The target was a bacterial protein containing an inorganic pyrophosphatase domain. Its binding site consisted largely of loops, around an aromatic-rich patch to which strand and helix residues also contributed.

Target sequence: MNDYNEEFWDALDELVKTSEIVVDRPKGSIHPRFPDFIYRLDYGYLRGTSSMDGAGIDVWVGSGKKTVDAIMCIVDLMKRDSEIKILIGCTEEEKMEVYKTHNETQYMKGVLIRR

Starting binder, a nanobody (VHH): QVQLVESGGGLVQPGGSLRLSCVASGFSVSSNPGINVGWFRQAPGKEREGLSRISGGSSGTTSYSDSVKGRFTISRDNAKNTVYLQMNSLKPEDTAVYYCARLLVNPFSGEEVDYWGQGTQVTVSS

Backbone model:
């Protein structure tokens, strides 16, 4: 029996390896429009990739070794879309911070899928 | 049920002042950083424009458009669940219907008005 789960993670590894990680919201930075929101981890995107809105695929970068550790699968009722965000180098505590961040409101919900 | 009720509009001479009030019901103006309250206006023949907003978080952080910065001040009274717009140094070009609005905030998706008040007319003329 093929284990398509491992092939999926290998494909994400390849995507990340062949892309530039751009952190445009460093940990501790304040959102430019919503000053009560502070980024608890480095947040950014993969340059050269596309998501549903045409921007690069979003990433959360943690404090650990830069490996693909998990994804968030997100439904956004405000944009009326769904997407994934890739967690790179996130400790368990950091994964839970990302999970909470994407579940704080009634119009965005996400599930955390660990590798 | 969410409601926003504006009051305080009227006729005023250039250089004058008005204070608008927005009484909110069905939600708190001060206990949820995911919800902001803002003031908008629409002059005849123009699109509705955002003027100012106040965060529903404990900080009460405010922001202003360039067109009103320095002349208008947004504030709130948490006990009355009311948001105010103090308008000073009024000009004829400030003539518009002024609306209070509730804004849903998501740092990843932006900001969206989900409820509007009915509006209050402000007329600045000699």
């Amino acid at each position: 029996m093929n284990d398509y789960n491992e092939e999926f993670w290998d494909a994400l590894d390849e995507l990340v390896k062949t892309s530039e990680i751009v952190v445009d919201r460093p940990k501790g930075s304040i959102h430019p429009r919503f000053p009560d929101f502070i980024y608890r981890l480095d947040y950014g995107y993969l340059r050269g990739t596309s998501s549903m809105d045409g921007a690069g695929i979003d990433v959360w970068v943690g404090s650990g070794k830069k490996t693909v550790d998990a994804i968030m699968c997100i439904v956004d009722l405000m944009k009326r879309d769904s997407e994934i965000k890739i967690l790179i180098g996130c400790t368990e505590e950091e994964k839970m911070e990302v999970y909470k961040t994407h579940n704080e409101t009634q119009y965005m919900k996400g599930v955390l899928i660990r590798r | 049920q969410v409601q926003l009720v504006e009051s305080g509009g009227g006729l005023v001479q250039p250089g004058g002042s008005l204070r608008l009030s927005c009484v909110a019901s069905g939600f708190s103006v001060s206990s949820n950083p995911g919800i902001n309250v803002g003031w908008f206006r629409q002059a005849p023949g123009k699109e509705r424009e955002g003027l100012s907003r106040i965060s529903g978080g404990s900080s009460g952080t405010t922001s202003y458009s360039d067109s009103v910065k320095g002349r208008f001040t947004i504030s709130r009274d948490n006990a009355k669940n009311t948001v105010y717009l103090q308008m000073n140094s009024l000009k004829p070009e400030d003539t518009a219907v002024y609306y209070c609005a509730r804004l849903l905030v998501n740092p990843f998706s932006g900001e969206e008005v989900d409820y509007w008040g009915q509006g209050t007319q402000v007329t600045v003329s000699s």

All structures and binding outcomes were computational predictions, not measurements. Residues were numbered sequentially along each chain, without an antibody numbering scheme.

In the starting model, the binder's CDR3 loop placed Phe108 among target Phe37, Tyr43, Trp60, Thr101, His102 and Met108, while its CDR2 loop hydrogen-bonded to target Asp36. Each trial was built on, and compared with, the best design so far, termed the template.

The first trial put tryptophan in place of binder Val105, and affinity was estimated to be close to that of the template. Both side chains lay against target Phe34, so this CDR3 position apparently had room for a large ring but little use for it. New contacts elsewhere, including binder Ile35 with target Tyr107, brought no evident benefit. Valine was retained.

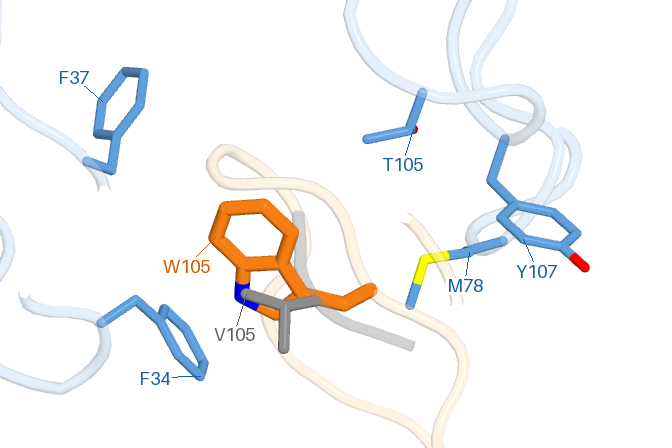
Tryptophan (orange) in place of binder Val105 (gray), with target Phe34, Phe37, Met78, Thr105 and Tyr107 in blue. These views use one predicted model apiece and draw its polar contacts as dashes; a bond that most other predictions lack is treated as absent in the text.

With tyrosines in place of both Pro107 and Ser109, the binder was predicted to hold the target less firmly. The proline had rested against target His31 and Phe37, with a backbone hydrogen bond to His31, and the serine had hydrogen-bonded to target Asp76. The variant could not be positioned reliably. Two bulky rings may have overcrowded the tip of CDR3, but their effects could not be separated, and neither was kept.

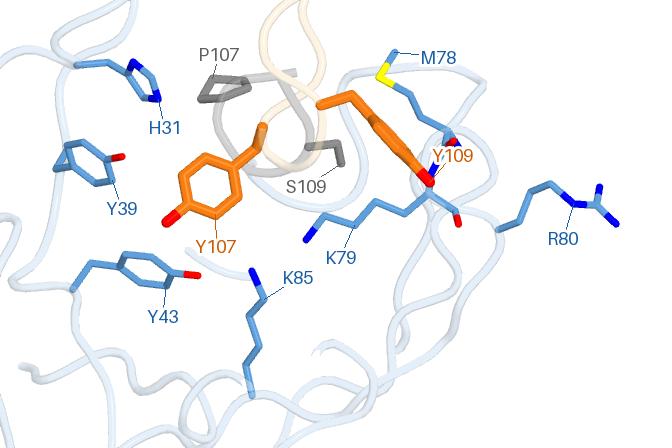
Tyrosines in place of binder Pro107 and Ser109, superimposed on the template's pose, with target His31, Tyr43, Met78 and Lys79.

For the variant with serine in place of binder Gly57 and leucine in place of Glu112, predicted affinity improved. Where glycine had only grazed target Asp36, serine formed a hydrogen bond, a natural pairing of hydroxyl and carboxylate. The leucine made less contact with target Met78 than the glutamate had, although binder Leu104 now reached that methionine. Either substitution could have been responsible, and both entered the template.

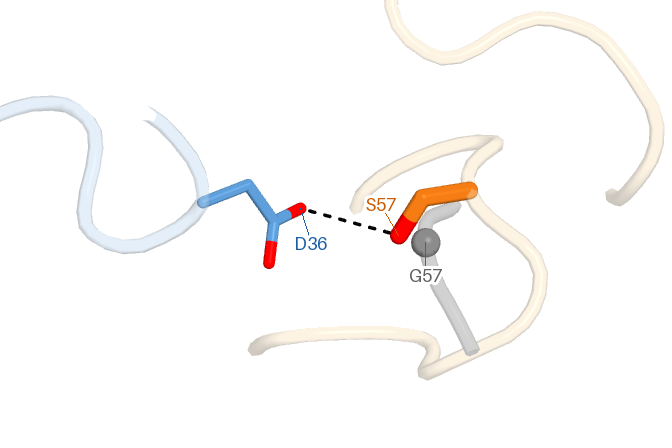
Serine in place of binder Gly57, with target Asp36.

Methionine in place of binder Ser109 gave an estimated affinity below the template's. The longer side chain reached target Thr105, Tyr107 and Met108 but gave up the serine's hydrogen bond to target Asp76. The backbone bond from binder Pro107 to target His31 also disappeared. The new packing seemingly did not repay these polar losses, and serine stayed.

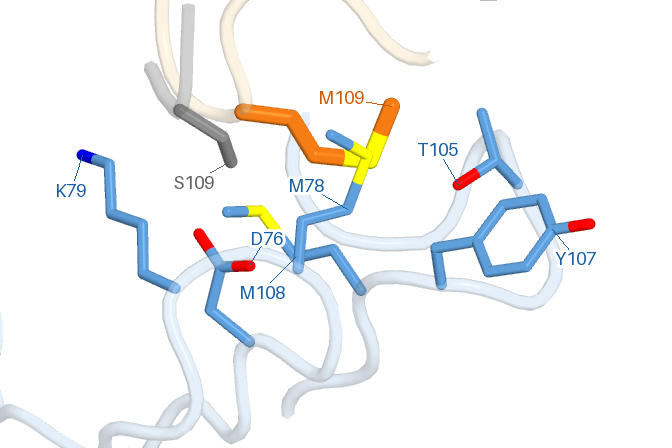
Methionine in place of binder Ser109, with target Asp76, Met78, Thr105, Tyr107 and Met108.

With isoleucine in place of Leu112, the binder was expected to hold the target about as firmly. Each isomer made only glancing contact with target Met78, which may explain why the position of the branch mattered little. The template was unchanged.

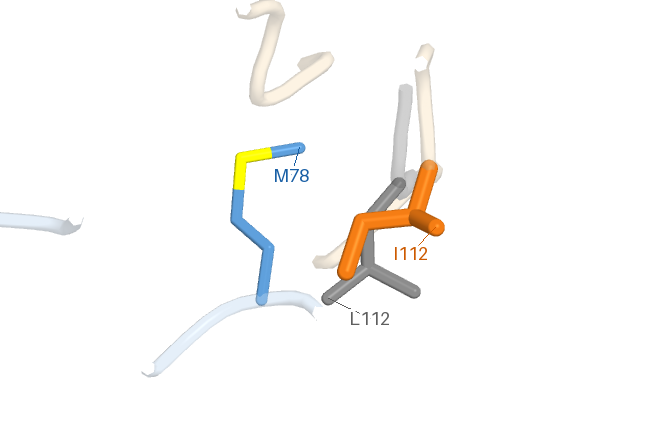
Isoleucine in place of binder Leu112, with target Met78.

When asparagine stood in place of binder Thr61, computed affinity held roughly steady. Like the threonine, it sat against target Pro35 and hydrogen-bonded to target Asp36. An amide and a hydroxyl can both donate to a carboxylate, and they appeared interchangeable at this CDR2 position. Threonine was kept.

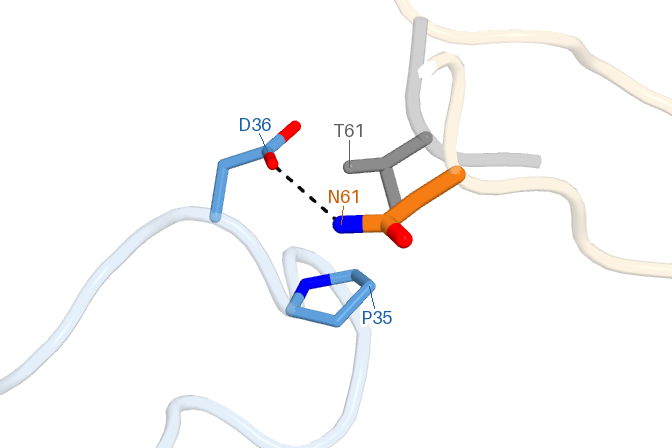
Asparagine in place of binder Thr61, with target Pro35 and Asp36.

The next trial put isoleucine in place of binder Leu104, and affinity was estimated to be higher than the template's. Isoleucine preserved the contacts with target Met78 and Tyr107 and added target Thr105. Hydrogen bonds also appeared from binder Asn32 to the backbone of target Glu104 and from binder Asp114 to target Tyr107, while binder Arg53 no longer lay near the similarly charged target Arg33. Branching closer to the backbone may have let the surrounding loops seat better. This variant became the template.

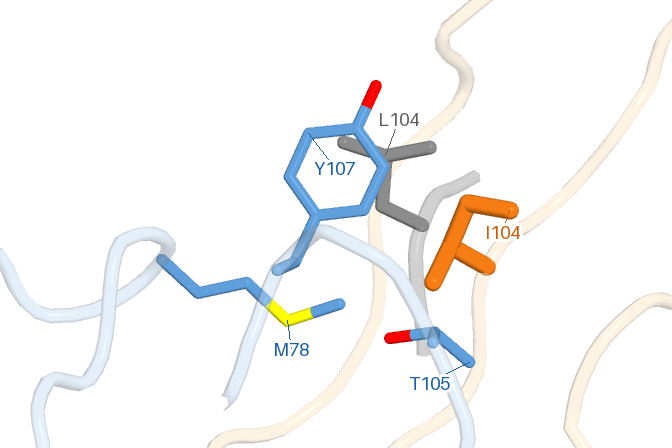
Isoleucine in place of binder Leu104, with target Met78, Thr105 and Tyr107.

With isoleucine in place of Ser109, the binder's modelled hold on the target was weaker. Serine had hydrogen-bonded to target Asp76 and touched Met78 and Lys79, whereas isoleucine lay against target Tyr107 and Met108. As with methionine, a nonpolar side chain found other partners but could not satisfy the aspartate, suggesting that a small hydrogen-bond donor suited this position. The substitution was dropped.

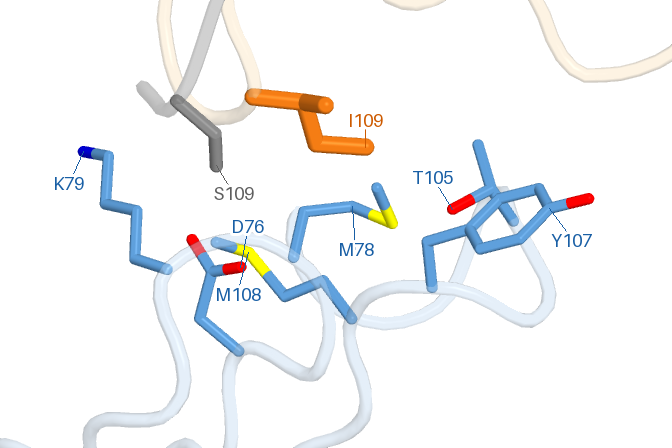
Isoleucine in place of binder Ser109, with target Asp76, Met78, Lys79, Tyr107 and Met108.

For aspartate in place of binder Ser55 together with glutamine in place of Arg102, predicted affinity declined sharply. A hydrogen bond to target Asp36 gave way to two neighbouring negative charges, and binder Thr61 lost its bond to the same residue. The arginine had only brushed target Gln106, and the glutamine made no consistent contact. Repulsion was a plausible cause, although removing the arginine could also have affected CDR3 support or overall charge. Neither substitution was carried forward.

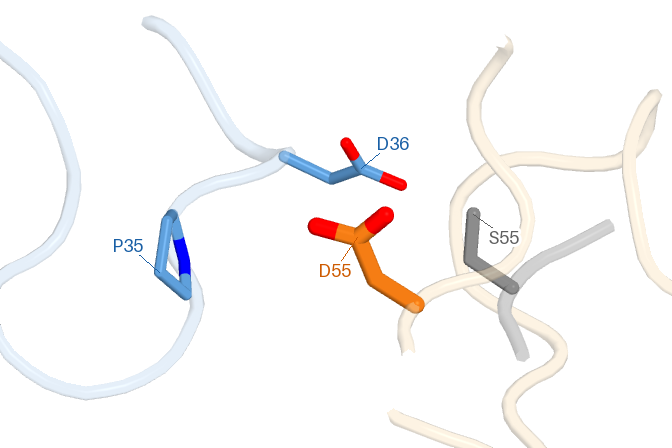
Aspartate in place of binder Ser55, with target Pro35 and Asp36.

Phenylalanine in place of binder Ile104 yielded a lower estimated affinity than the template's. The ring still met target Thr105 and Tyr107 but lost Met78. Nearby, binder Asn106 parted from target Met78 and Met108, and binder Pro107 lost its backbone bond to target His31. The larger, flat side chain probably displaced this stretch of CDR3, and isoleucine remained.

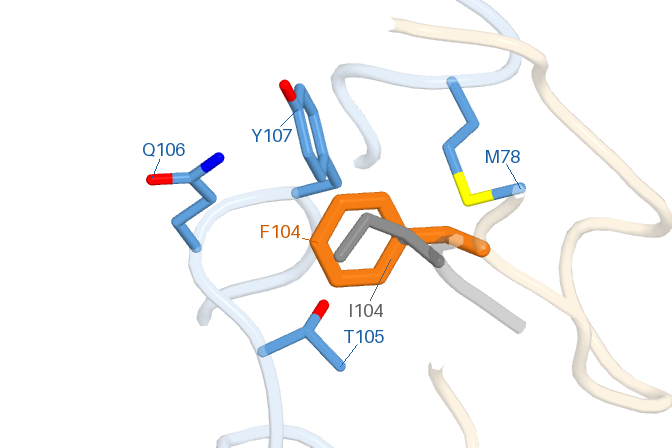
Phenylalanine in place of binder Ile104, with target Met78, Thr105, Gln106 and Tyr107.

With tyrosine in place of Asp114, the binder was predicted to hold the target far less firmly. The aspartate had lain against target Tyr107 and hydrogen-bonded to it. No dependable arrangement of the complex emerged for the variant, so its contacts were unknown. Losing a compact hydrogen-bond acceptor, adding bulk, or both might have been responsible. The template kept its aspartate.

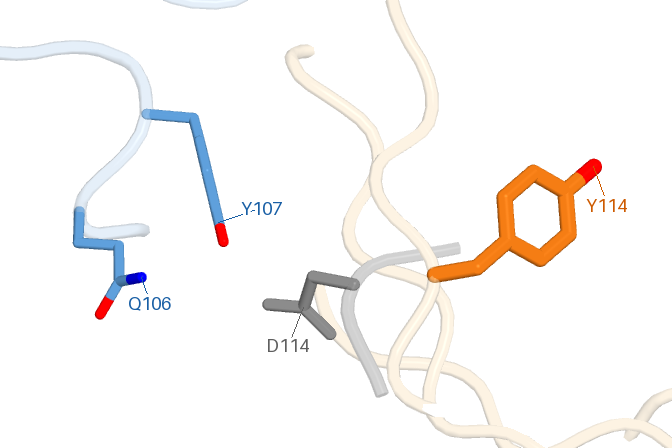
Tyrosine in place of binder Asp114, superimposed on the template's pose, with target Gln106 and Tyr107.

For leucine in place of binder Gly34, computed affinity improved. Glycine, lacking a side chain, had scarcely reached target Thr105, whereas leucine settled against both Glu104 and Thr105, apparently filling unused space beside CDR1. Binder Asn106 also gained a hydrogen bond to target Asp76, although some CDR3 packing was lost, including that of Pro107 against target His31. The leucine was adopted into the template.

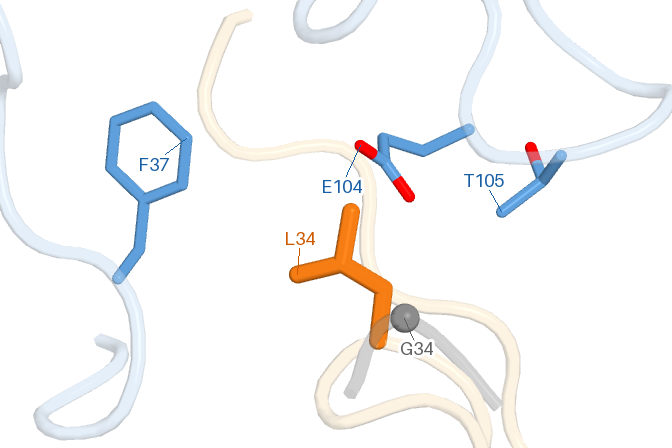
Leucine in place of binder Gly34, with target Phe37, Glu104 and Thr105.

The variant with threonine in place of binder Asn106 was estimated to bind more weakly than the template. Contact with target Met78 persisted, but the hydrogen bond to target Asp76 did not. Threonine can also donate such a bond, but its hydroxyl sits closer to the backbone than the asparagine amide and may have fallen short. Asparagine was retained.

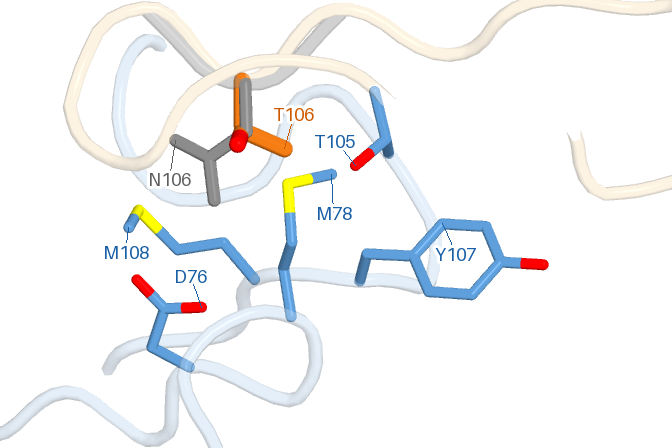
Threonine in place of binder Asn106, with target Asp76, Met78, Thr105, Tyr107 and Met108.

With histidine in place of Asn106 and lysine in place of Phe108, the binder was expected to grip the target much less firmly. The asparagine had bonded to target Asp76, and the phenylalanine had occupied the pocket lined by target Phe37, Tyr43 and Trp60. The variant's placement was too uncertain to assign contacts. Burying a charge among aromatic rings would probably be costly, but this trial did not separate that from the loss of asparagine. Both substitutions were discarded.

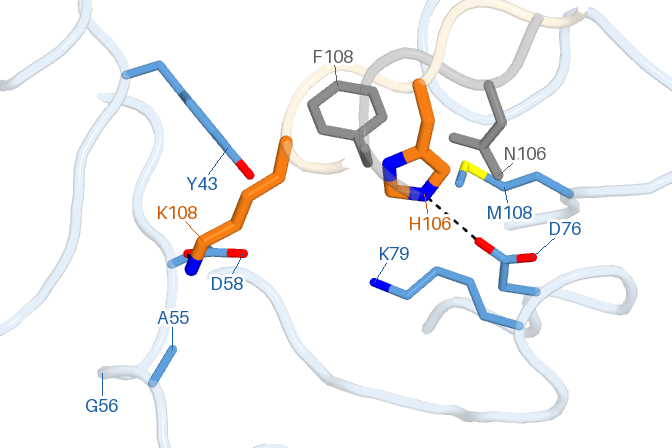
Histidine in place of binder Asn106 and lysine in place of Phe108, with target Tyr43, Asp58, Asp76, Lys79 and Met108.

For isoleucine in place of binder Val105, predicted affinity stayed about level. The side chain rested on target Phe34, just as valine and tryptophan had. A modest hydrophobic residue therefore seemed sufficient here, and the template was left as it was.

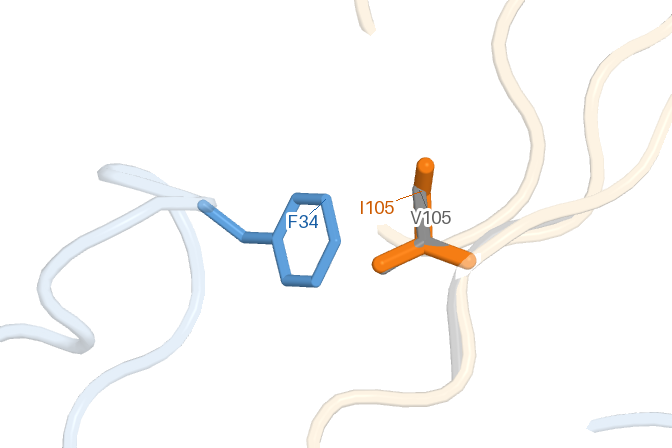
Isoleucine in place of binder Val105, with target Phe34.

Histidine in place of binder Phe108 gave an estimated affinity far below the template's. The smaller, more polar ring kept contact with target Trp60, Thr101, His102 and Met108 but no longer reached Phe37 or Tyr43. Hydrogen bonds from binder Asn32 to target Glu104 and from binder Asn106 to target Asp76 were also lost. This single substitution suggested that aromaticity alone was insufficient, and that the pocket favored the size and hydrophobicity of phenylalanine, which was kept.

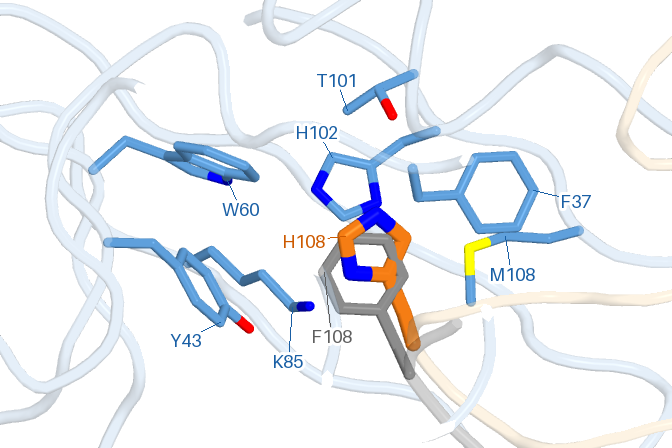
Histidine in place of binder Phe108, with target Phe37, Tyr43, Trp60, Thr101, His102 and Met108.

With serine in place of Pro33 and glutamate in place of Leu112, the binder's computed hold on the target was much weaker. Proline and serine alike only skimmed target Asp36. Leucine by now lay against target Met78 and Tyr107, whereas glutamate met only Met78. The hydrogen bonds from binder Asn32 to target Glu104 and from binder Asp114 to target Tyr107 vanished, and added CDR2 contacts did not make up the difference. A more flexible CDR1, a charge beside a hydrophobic patch, or both could have contributed. Neither substitution was kept.

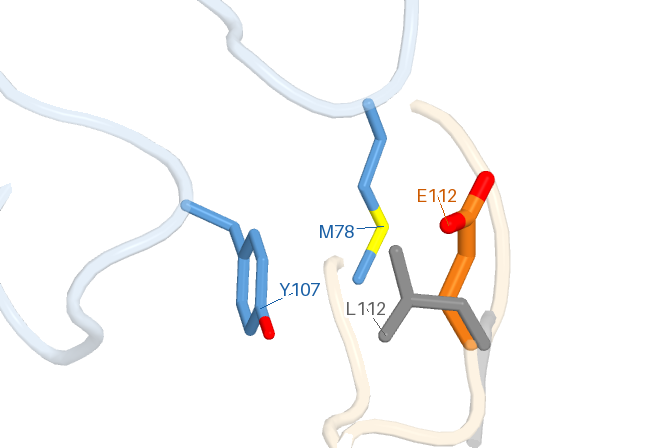
Glutamate in place of binder Leu112, with target Met78 and Tyr107.

The best design overall carried leucine in place of Gly34, serine in place of Gly57, isoleucine in place of Leu104 and leucine in place of Glu112. Its predicted binding was far better than that of the starting nanobody, and its interface was modelled with moderate confidence.

Final sequence: QVQLVESGGGLVQPGGSLRLSCVASGFSVSSNPLINVGWFRQAPGKEREGLSRISGSSSGTTSYSDSVKGRFTISRDNAKNTVYLQMNSLKPEDTAVYYCARLIVNPFSGELVDYWGQGTQVTVSS

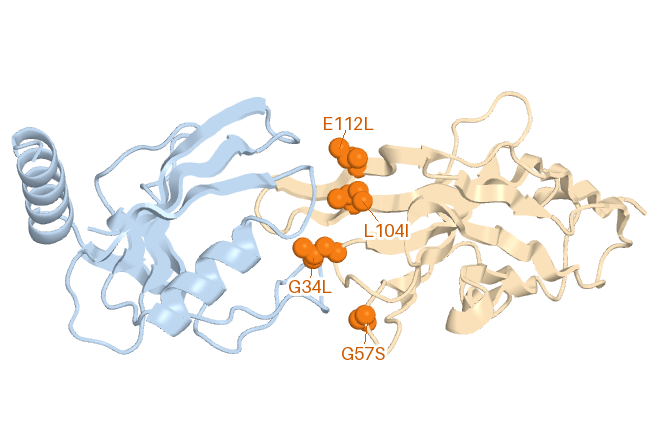
The final complex, with the target in pale blue, the binder in pale orange and side chains that differ from the start as orange spheres.

Taken together, the predictions favored an interface carried by CDR3, with binder Phe108 filling the target's aromatic pocket and the compact donors Asn106 and Ser109 engaging target Asp76. Along target Met78, Thr105 and Tyr107, they preferred isoleucine to leucine or phenylalanine at binder position 104, accompanied by binder Asp114 as a hydrogen-bond partner for the tyrosine. In CDR1, leucine at position 34 usefully extended the packing onto target Glu104 and Thr105. The better designs also offered neutral donors from CDR2 to target Asp36 and had an aliphatic residue at binder position 112, although both preferences rested on paired substitutions. Binder position 105 tolerated larger hydrophobic residues, and position 61 accepted threonine or asparagine. The predictions argued against a more polar residue at binder position 108, bulky or nonpolar residues at 109, threonine at 106, tyrosine at 114 and, less certainly, a negative charge facing target Asp36.